# Side-chain substitutions in a minibinder against ribosome-binding factor A

Target, ribosome-binding factor A: MTKRLERVNELIYREISQLILRELNFYNALVSITKVETSTDLREAKIMISVMPLEKSQTALQILEKNIFDLQQLLNKKLKMRPVPKIRFEIDQSTAKTQHIEELLQKAKKEG

Starting minibinder: MKETLDEFEKMLLKKASDIKQGFKWTVESGEYGEEELEKFRKKSEIIMKMYSTLLELVEKKKNQ

The predicted pose of the binder on its target:
């Protein structure tokens, strides 16, 4: 991965993290970006997310997809590069073991 | 399970730190007025409280 791709990944990570905090409400779910992978031609960027609790992952993804056009337009305004990568969101499956622990902890909390 | 709880705790601390850093960048950008910054601050505080609750549950579980 080149230094340019690394910088683009970091920039998208930073800007999208701020935009989703500002523009979206995930209610009682914690949504964070775990990784940004931008294609070498800079046309596409995959944004991987972690959702806690895991049971809210699909709802969080639906919120992101419903708003993706607006998020893309806001990102376009903040980035000075051309082209601006087309973003898409995916659930980060590599955190499944850690998210299982979270689910157990959340269930224990509710048993009060 | 102890090693997994420690990894989960480290992840939670990292995510909480990232929220603080994100808010700091938002303030430093100069793009937002005080009313908007207060809304972002309150939202960040809610998210930080959720992380704190999870961290407390992890600590409780580690002591069992």
């Amino acid at each position: 991965m080149t230094k340019r791709l690394e910088r683009v990944n970091e920039l998208i990570y930073r800007e999208i993290s701020q935009l989703i905090l500002r523009e979206l409400n995930f209610y009682n779910a914690l949504v964070s970006i775990t990784k940004v992978e931008t294609s070498t031609d800079l046309r596409e960027a995959k944004i991987m997310i972690s959702v806690m609790p895991l049971e809210k992952s699909q709802t969080a993804l639906q919120i992101l997809e419903k708003n993706i056009f607006d998020l893309q337009q806001l990102l376009n305004k903040k980035l000075k590069m051309r082209p601006v990568p087309k973003i898409r969101f995916e659930i980060d499956q590599s955190t499944a073991k850690t998210q299982h622990i979270e689910e157990l902890l959340q269930k224990a909390k509710k048993e009060g | 399970m102890k090693e997994t709880l420690d990894e989960f705790e480290k992840m939670l601390l990292k995510k909480a730190s990232d929220i603080k850093q994100g808010f700091k960048w938002t303030v430093e950008s100069g793009e937002y007025g005080e009313e908007e910054l207060e809304k972002f601050r309150k939202k960040s505080e809610i998210i930080m409280k959720m992380y704190s609750t999870l961290l407390e549950l992890v600590e409780k579980k580690k002591n069992q």

All structures and outcomes described here are computed predictions, and none has been measured in an experiment.

## The start of the first helix

The first trial, T4E, gives a predicted gain over the starting design. Thr4, near the beginning of the binder's first helix, rests against target Ile101, and Glu4 does the same. Elsewhere, binder Tyr32 loses its hydrogen bond to target Lys78, and binder Lys43 no longer packs against target Leu21. These contacts do not explain the gain, although glutamate generally suits the start of a helix and may stabilize it. The T4E variant becomes the running best.

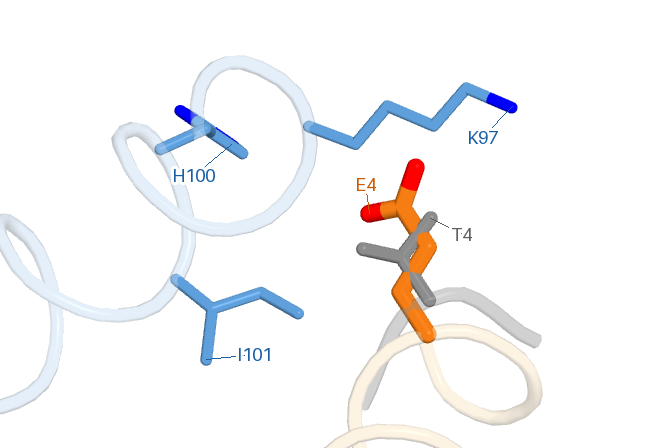
The T4E substitution, with the old side chain in gray, the new one in orange, and target Lys97, His100 and Ile101 in blue. In every panel, a dashed line is a polar contact in that particular model; a bond that most other predictions lack is treated as absent in the text.

F8I, one turn along the same helix, brings a predicted loss. Binder Phe8 lies against target Met52, Thr98, Ile101 and Leu105, spanning a strand and a helix. Ile8 reaches only His100 and Ile101, and the binder shifts, bringing its Leu54 against target Leu105. Since isoleucine is also hydrophobic, the site probably depends on the breadth and reach of the ring. Phe8 is retained.

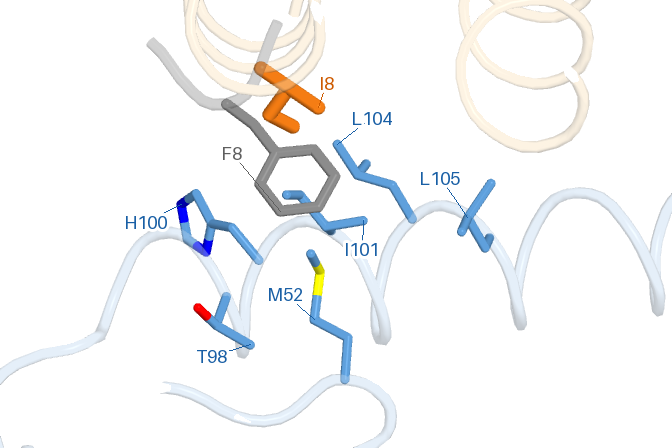
F8I among target Met52, Thr98, His100, Ile101, Leu104 and Leu105.

With F8R, the predicted loss is large. The variant cannot be placed reliably on the target, so there are no new contacts to compare with those of Phe8. A flexible, charged side chain is presumably a poor replacement for a ring in these mostly nonpolar surroundings, and the substitution is discarded.

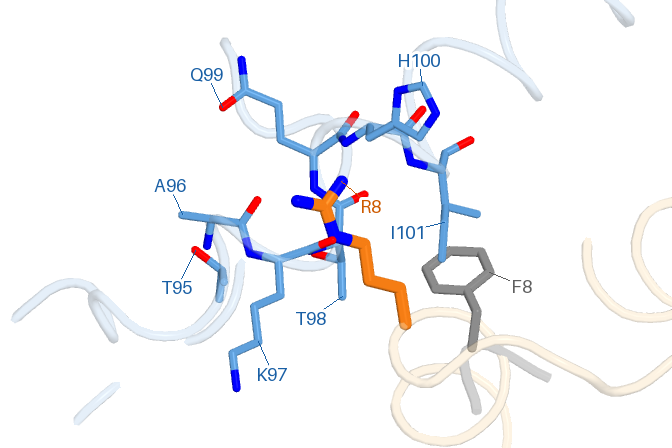
The F8R variant laid onto the earlier design's pose, with target residues Thr95 through Ile101.

## Positions facing the target's helices

F40Y, in the binder's second helix, leaves the prediction essentially unchanged. Phenylalanine and tyrosine both lie against target Arg22, so the added hydroxyl appears to offer little. Binder Met50 loses its contact with target Ala29 at no evident cost, and the running best keeps Phe40.

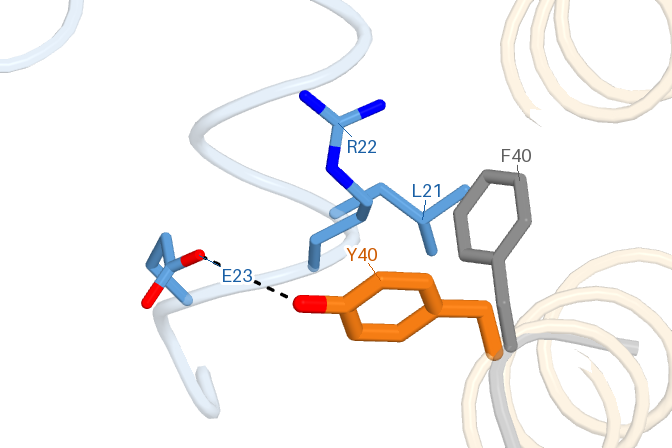
F40Y beside target Leu21, Arg22 and Glu23.

In the first helix, L5I produces neither a predicted gain nor a loss. Leucine and isoleucine each only graze target Ile101. Moving the branch point of a side chain so lightly engaged seems to matter little, and Leu5 stays.

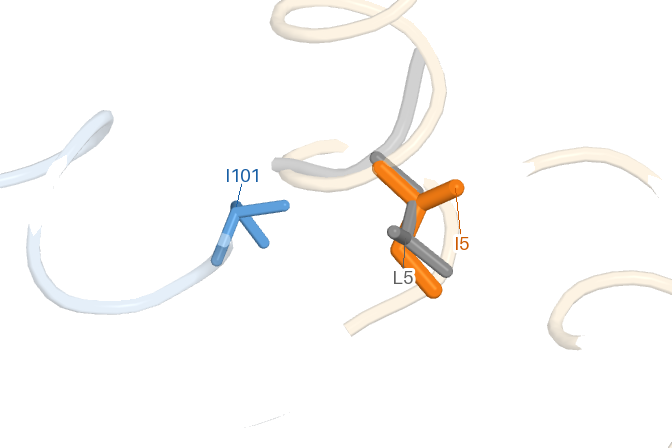
L5I next to target Ile101.

E31D, in the loop between the binder's helices, is predicted to be neutral. Glu31 forms a salt bridge with target Lys78, and Asp31 preserves it despite being shorter by a methylene group. The flexibility of the loop and the lysine may absorb the difference. The substitution is not carried forward.

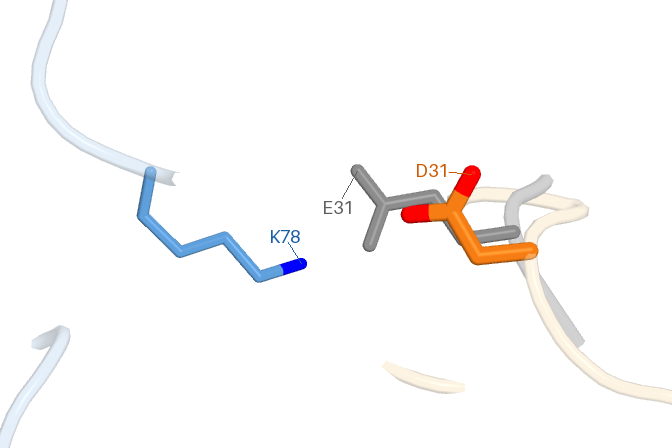
E31D with target Lys78.

## The target helix from Tyr13 to Arg22

G22T, in the binder's first helix, yields a large predicted gain. Gly22 has no side chain and makes only glancing contact with target Gln18, whereas Thr22 sits against Ser17, Gln18 and Leu21. Binder Trp25 also gains contact with target Tyr13, and binder Lys43 again packs against target Leu21. The likely reading is that threonine fills a gap between the helices, its methyl and hydroxyl groups suiting a partly polar surface. Replacing a flexible glycine may also steady the binder's helix. The running best is now T4E+G22T.

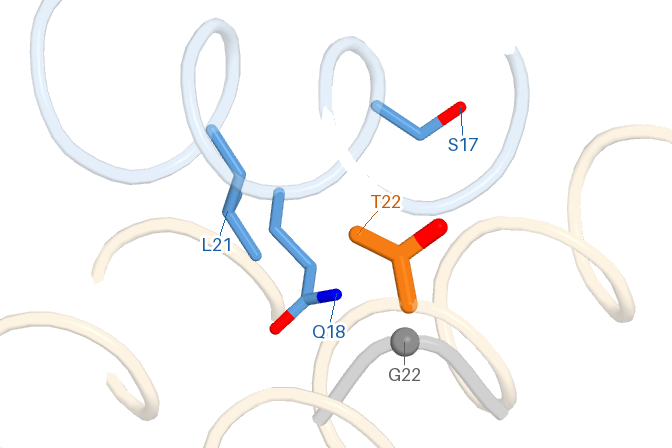
G22T facing target Ser17, Gln18 and Leu21.

A turn further along, W25R causes a large predicted loss. Binder Trp25 covers target Tyr13, Arg14 and Gln18, while the arginine variant has no dependable bound arrangement. An indole offers a broad, flat face to an aromatic neighbor and to the aliphatic stems of polar side chains. Arginine removes that face and would put a positive charge near target Arg14, and either effect could contribute. Trp25 is kept.

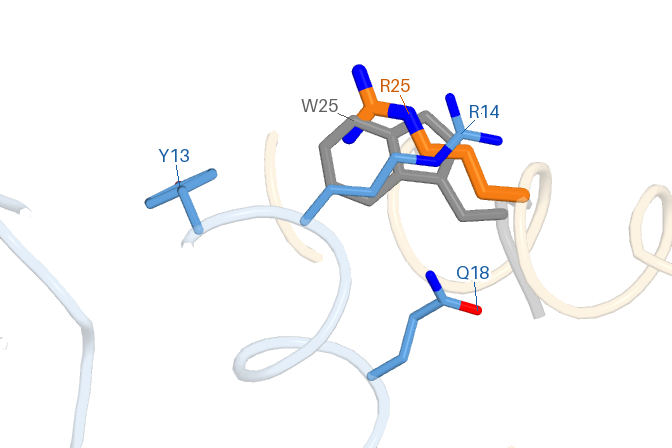
The W25R variant laid onto the earlier design's pose, with target Tyr13, Arg14 and Gln18.

F40V, in the second helix, results in a predicted gain. Where binder Phe40 meets only target Arg22, Val40 meets both Leu21 and Arg22. Binder Ser44 also comes against target Leu21, and the distant binder Leu5 settles onto target Ile101. A compact side chain may let the helices approach more closely, which would also fit the neutral result of exchanging one ring for another in F40Y. The running best becomes T4E+G22T+F40V.

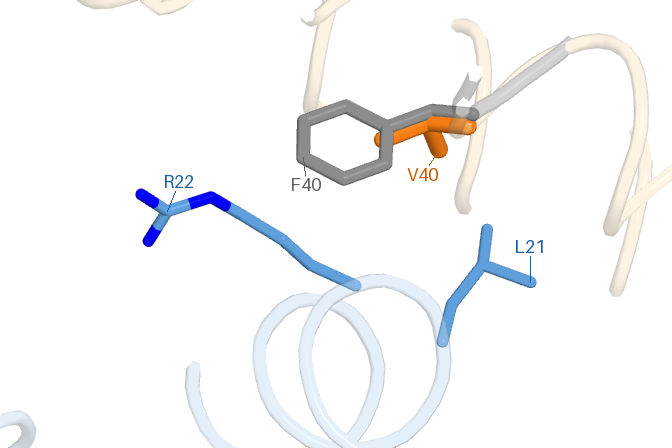
F40V alongside target Leu21 and Arg22.

## The edges of the interface

K61L, near the end of the binder's second helix, makes no appreciable difference to the prediction. Lys61 lies against target Leu104, and Leu61 extends this contact to Leu105. Binder Leu57 gains target Ala108, but binder Leu5 loses its packing against target Ile101. The changes may offset one another, or this edge may simply contribute little. Lys61 remains.

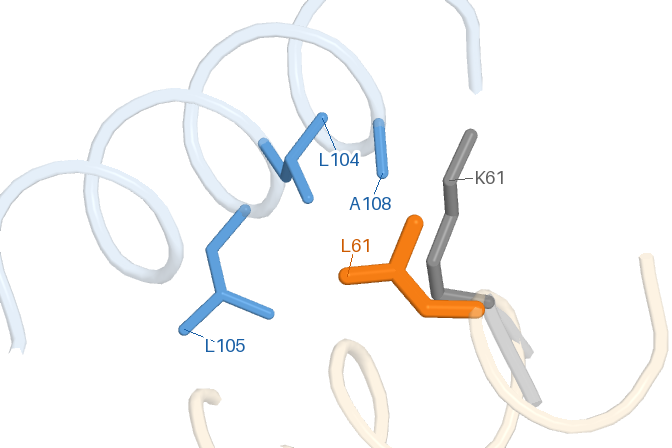
K61L near target Leu104, Leu105 and Ala108.

The loop substitution Y32L comes out level with the running best. In that design, binder Tyr32 rests on target Arg22 and once more forms a hydrogen bond to target Lys78. Leu32 keeps the packing but has no hydroxyl for the bond. Nearby, binder Thr26 meets target Arg22, and salt bridges join binder Glu28 to target Arg14 and binder Glu31 to target Arg22. These may compensate for the missing bond and for the lost contacts of binder Ser44 and Met50 with target Leu21 and Ala29, respectively. Tyr32 is retained.

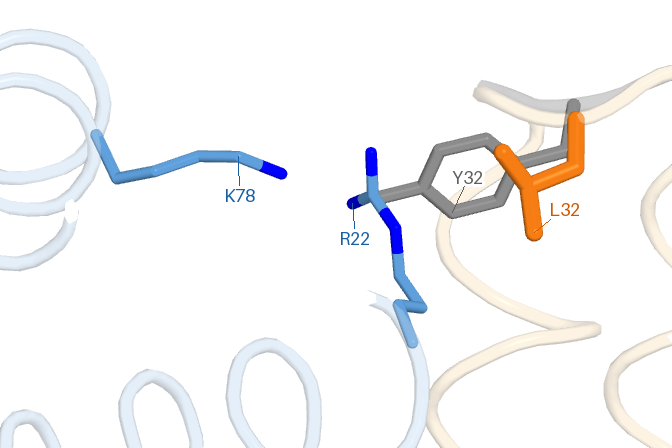
Y32L with target Arg22 and Lys78.

For I19N, in the first helix, no gain or loss is predicted. Binder Ile19 has no persistent partner on the target, and Asn19 merely brushes target Leu21. A new hydrogen bond from binder Lys15 to target Ser50 brings no evident benefit, and the running best is unchanged.

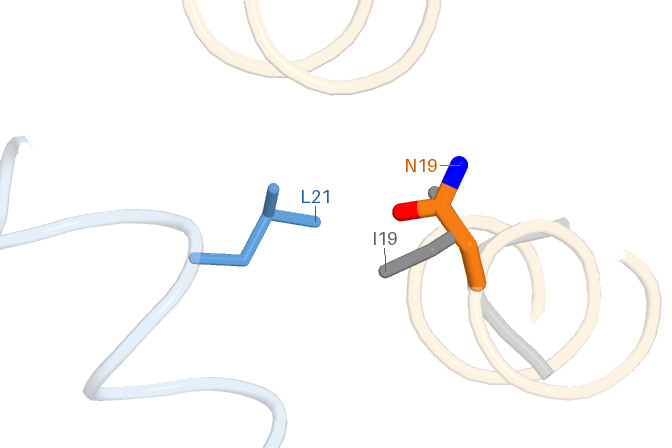
I19N near target Leu21.

I46K, in the second helix, has a neutral predicted outcome. Binder Ile46 makes no lasting contact with the target, and Lys46 only just reaches Tyr27 in a target loop. The position probably has enough access to solvent to accommodate a charge. The substitution is set aside.

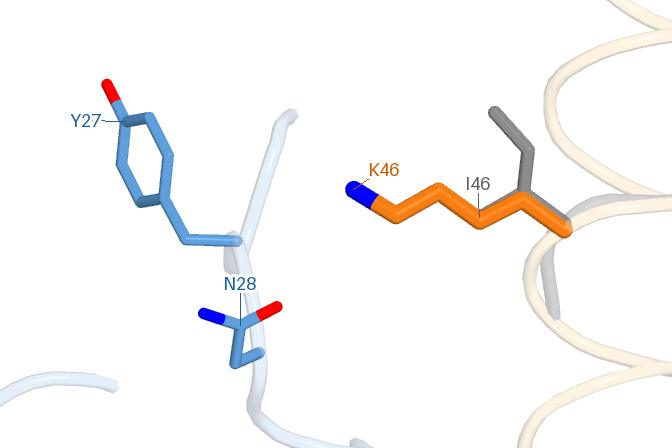
I46K beside target Tyr27 and Asn28.

## The later turns of the second helix

K61V leaves the prediction about where it stands. The packing of binder Lys61 against target Leu104 gives way to faint contacts between Val61 and target Leu104, Leu105 and Ala108. Binder Lys60 gains a hydrogen bond to the backbone of target Ala108, while binder Leu5 and Met50 lose their packing against target Ile101 and Ala29, respectively. With lysine, leucine and valine faring alike, position 61 appears permissive, and lysine is kept.

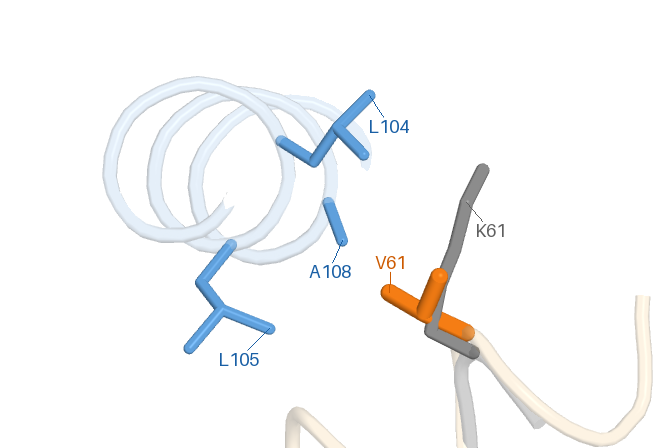
K61V with target Leu104, Leu105 and Ala108.

V58T shows no clear predicted change. Binder Val58 sits against target Leu105, whereas Thr58, similar in shape but with a hydroxyl in place of a methyl group, only skims it. Binder Met50 also loses target Ala29. The valine's contact seems to be a minor one, though Val58 stays in the running best.

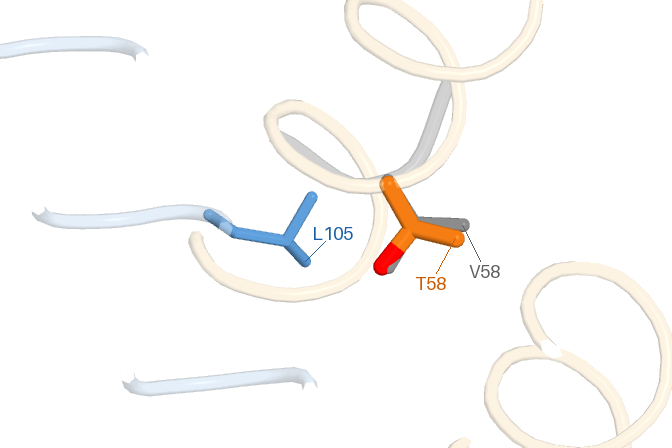
V58T next to target Leu105.

With M50Q, the prediction holds steady. Binder Met50 stretches across target Asn28, Ala29 and Leu30, where a loop runs into a strand, and the more polar Gln50 retains only Leu30. This suggests that the contacts with the loop add little, in keeping with the other neutral trials that lose Ala29. The substitution is not adopted.

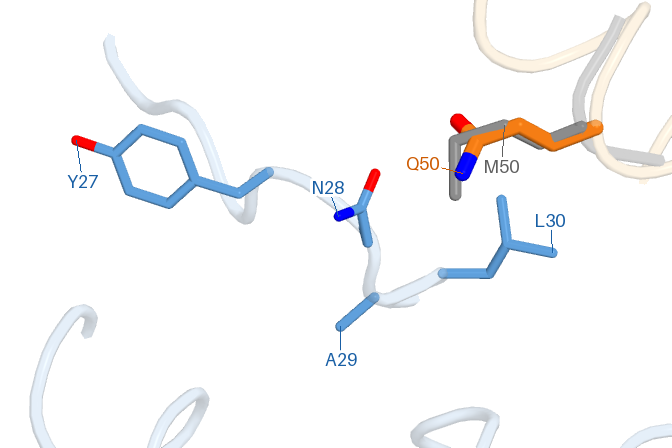
M50Q alongside target Tyr27, Asn28, Ala29 and Leu30.

## The first helix and the adjoining loop

F8R, now made in the T4E+G22T+F40V background, gives a large predicted loss. Here binder Phe8 contacts target Met52, Thr98, Ile101, Glu102 and Leu105, while Arg8 reaches only His100 and Ile101. Binder Leu5, Met50 and Leu57 lose their packing against target Ile101, Ala29 and Lys109, respectively. A backbone hydrogen bond from binder Thr26 to target Gln18 and a contact between binder Leu54 and target Leu105 do not make up the difference. Arginine is left with the same partners as isoleucine in F8I, which supports the inference that the ring matters because it spans the site. Phe8 stays.

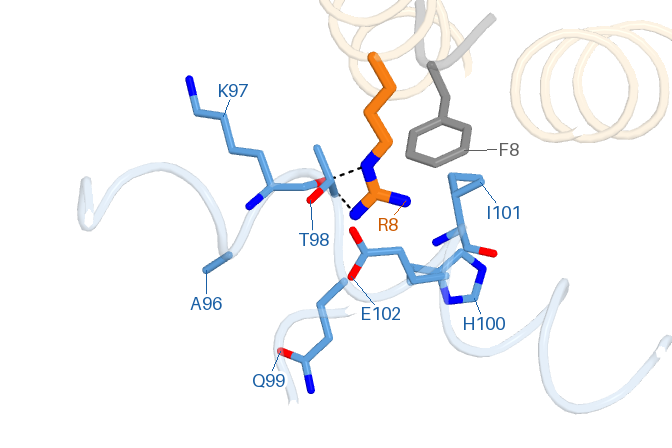
F8R with target residues Ala96 through Glu102.

Y32M, in the loop, brings neither a predicted gain nor a loss. Like leucine, Met32 keeps the contact with target Arg22 and gives up the hydrogen bond to target Lys78. Salt bridges again form from binder Glu28 to target Arg14 and from binder Glu31 to target Arg22. The tyrosine's bond thus appears replaceable, at least when nearby glutamates can pair with the target's arginines. The running best is unchanged.

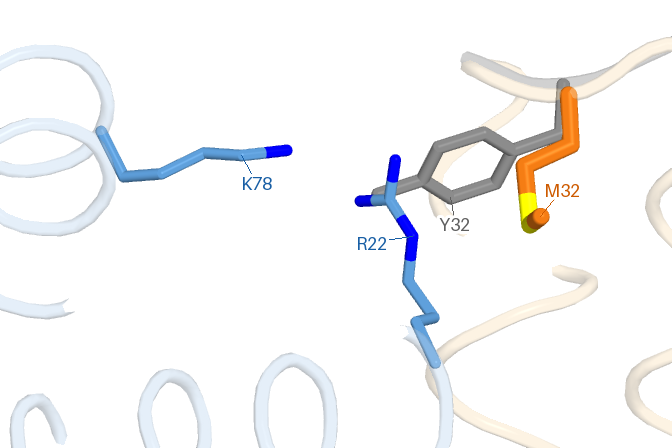
Y32M beside target Arg22 and Lys78.

S29D, at the end of the first helix, is predicted to be on a par with the running best. Binder Ser29 lightly touches target Gln18, and Asp29 is just as loosely associated with Gln18 and Lys78, forming no salt bridge of its own. Binder Glu28 pairs with target Arg14 and binder Met50 loses target Ala29, with no evident net effect. Ser29 is retained.

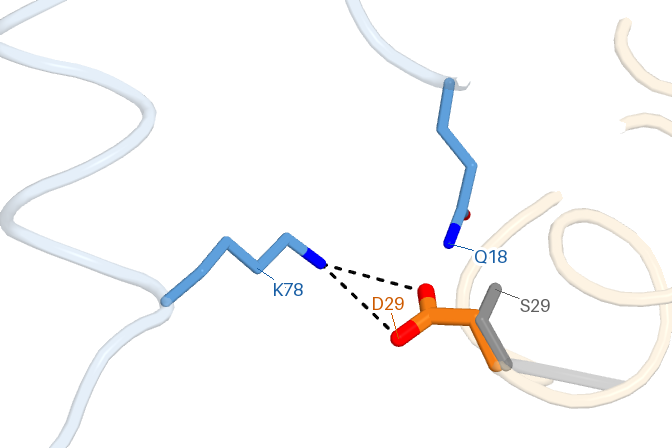
S29D near target Gln18 and Lys78.

## The interface as a whole

The best design overall is T4E+G22T+F40V, which shows a large predicted gain over the start and has a confidently modelled interface. In this complex, binder Glu4 forms a hydrogen bond to target His100, and binder Glu36 makes a salt bridge with target Arg22.

Final minibinder: MKEELDEFEKMLLKKASDIKQTFKWTVESGEYGEEELEKVRKKSEIIMKMYSTLLELVEKKKNQ

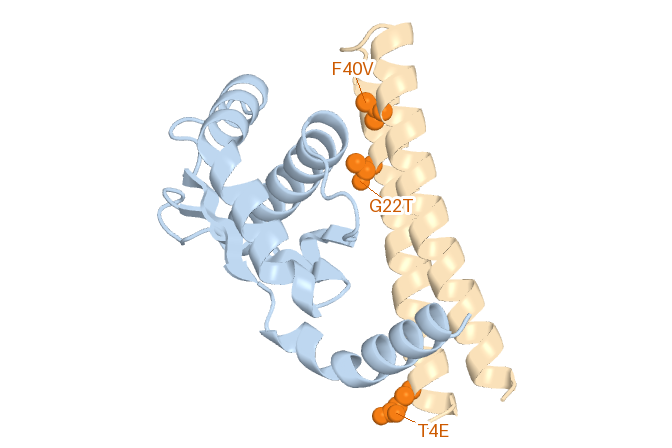
The whole final complex, with the target in pale blue, the binder in pale orange, and the side chains that differ from the start as orange spheres.

The predictions favor a binder anchored by aromatic residues on its first helix: phenylalanine at position 8, spanning target Met52 and the helix around Ile101, and tryptophan at position 25, covering target Tyr13, Arg14 and Gln18. Around target Leu21 they favor compact side chains that fit closely, with threonine preferred to glycine at binder position 22 and valine to an aromatic ring at position 40. Glutamate is preferred to threonine at position 4, for less certain reasons. The hydrogen bonds from binder Lys15 to target Ser32 and from binder Lys43 to the target backbone around Leu21 appear in both the starting and final designs, but no trial tests their importance.

Binder positions 5, 19, 29, 31, 32, 46, 50, 58 and 61 tolerate the substitutions tried without a predicted gain, although only acidic residues are compared at position 31. The changes to avoid, according to the predictions, are those that remove an aromatic anchor: isoleucine at position 8 and, above all, arginine at position 8 or 25.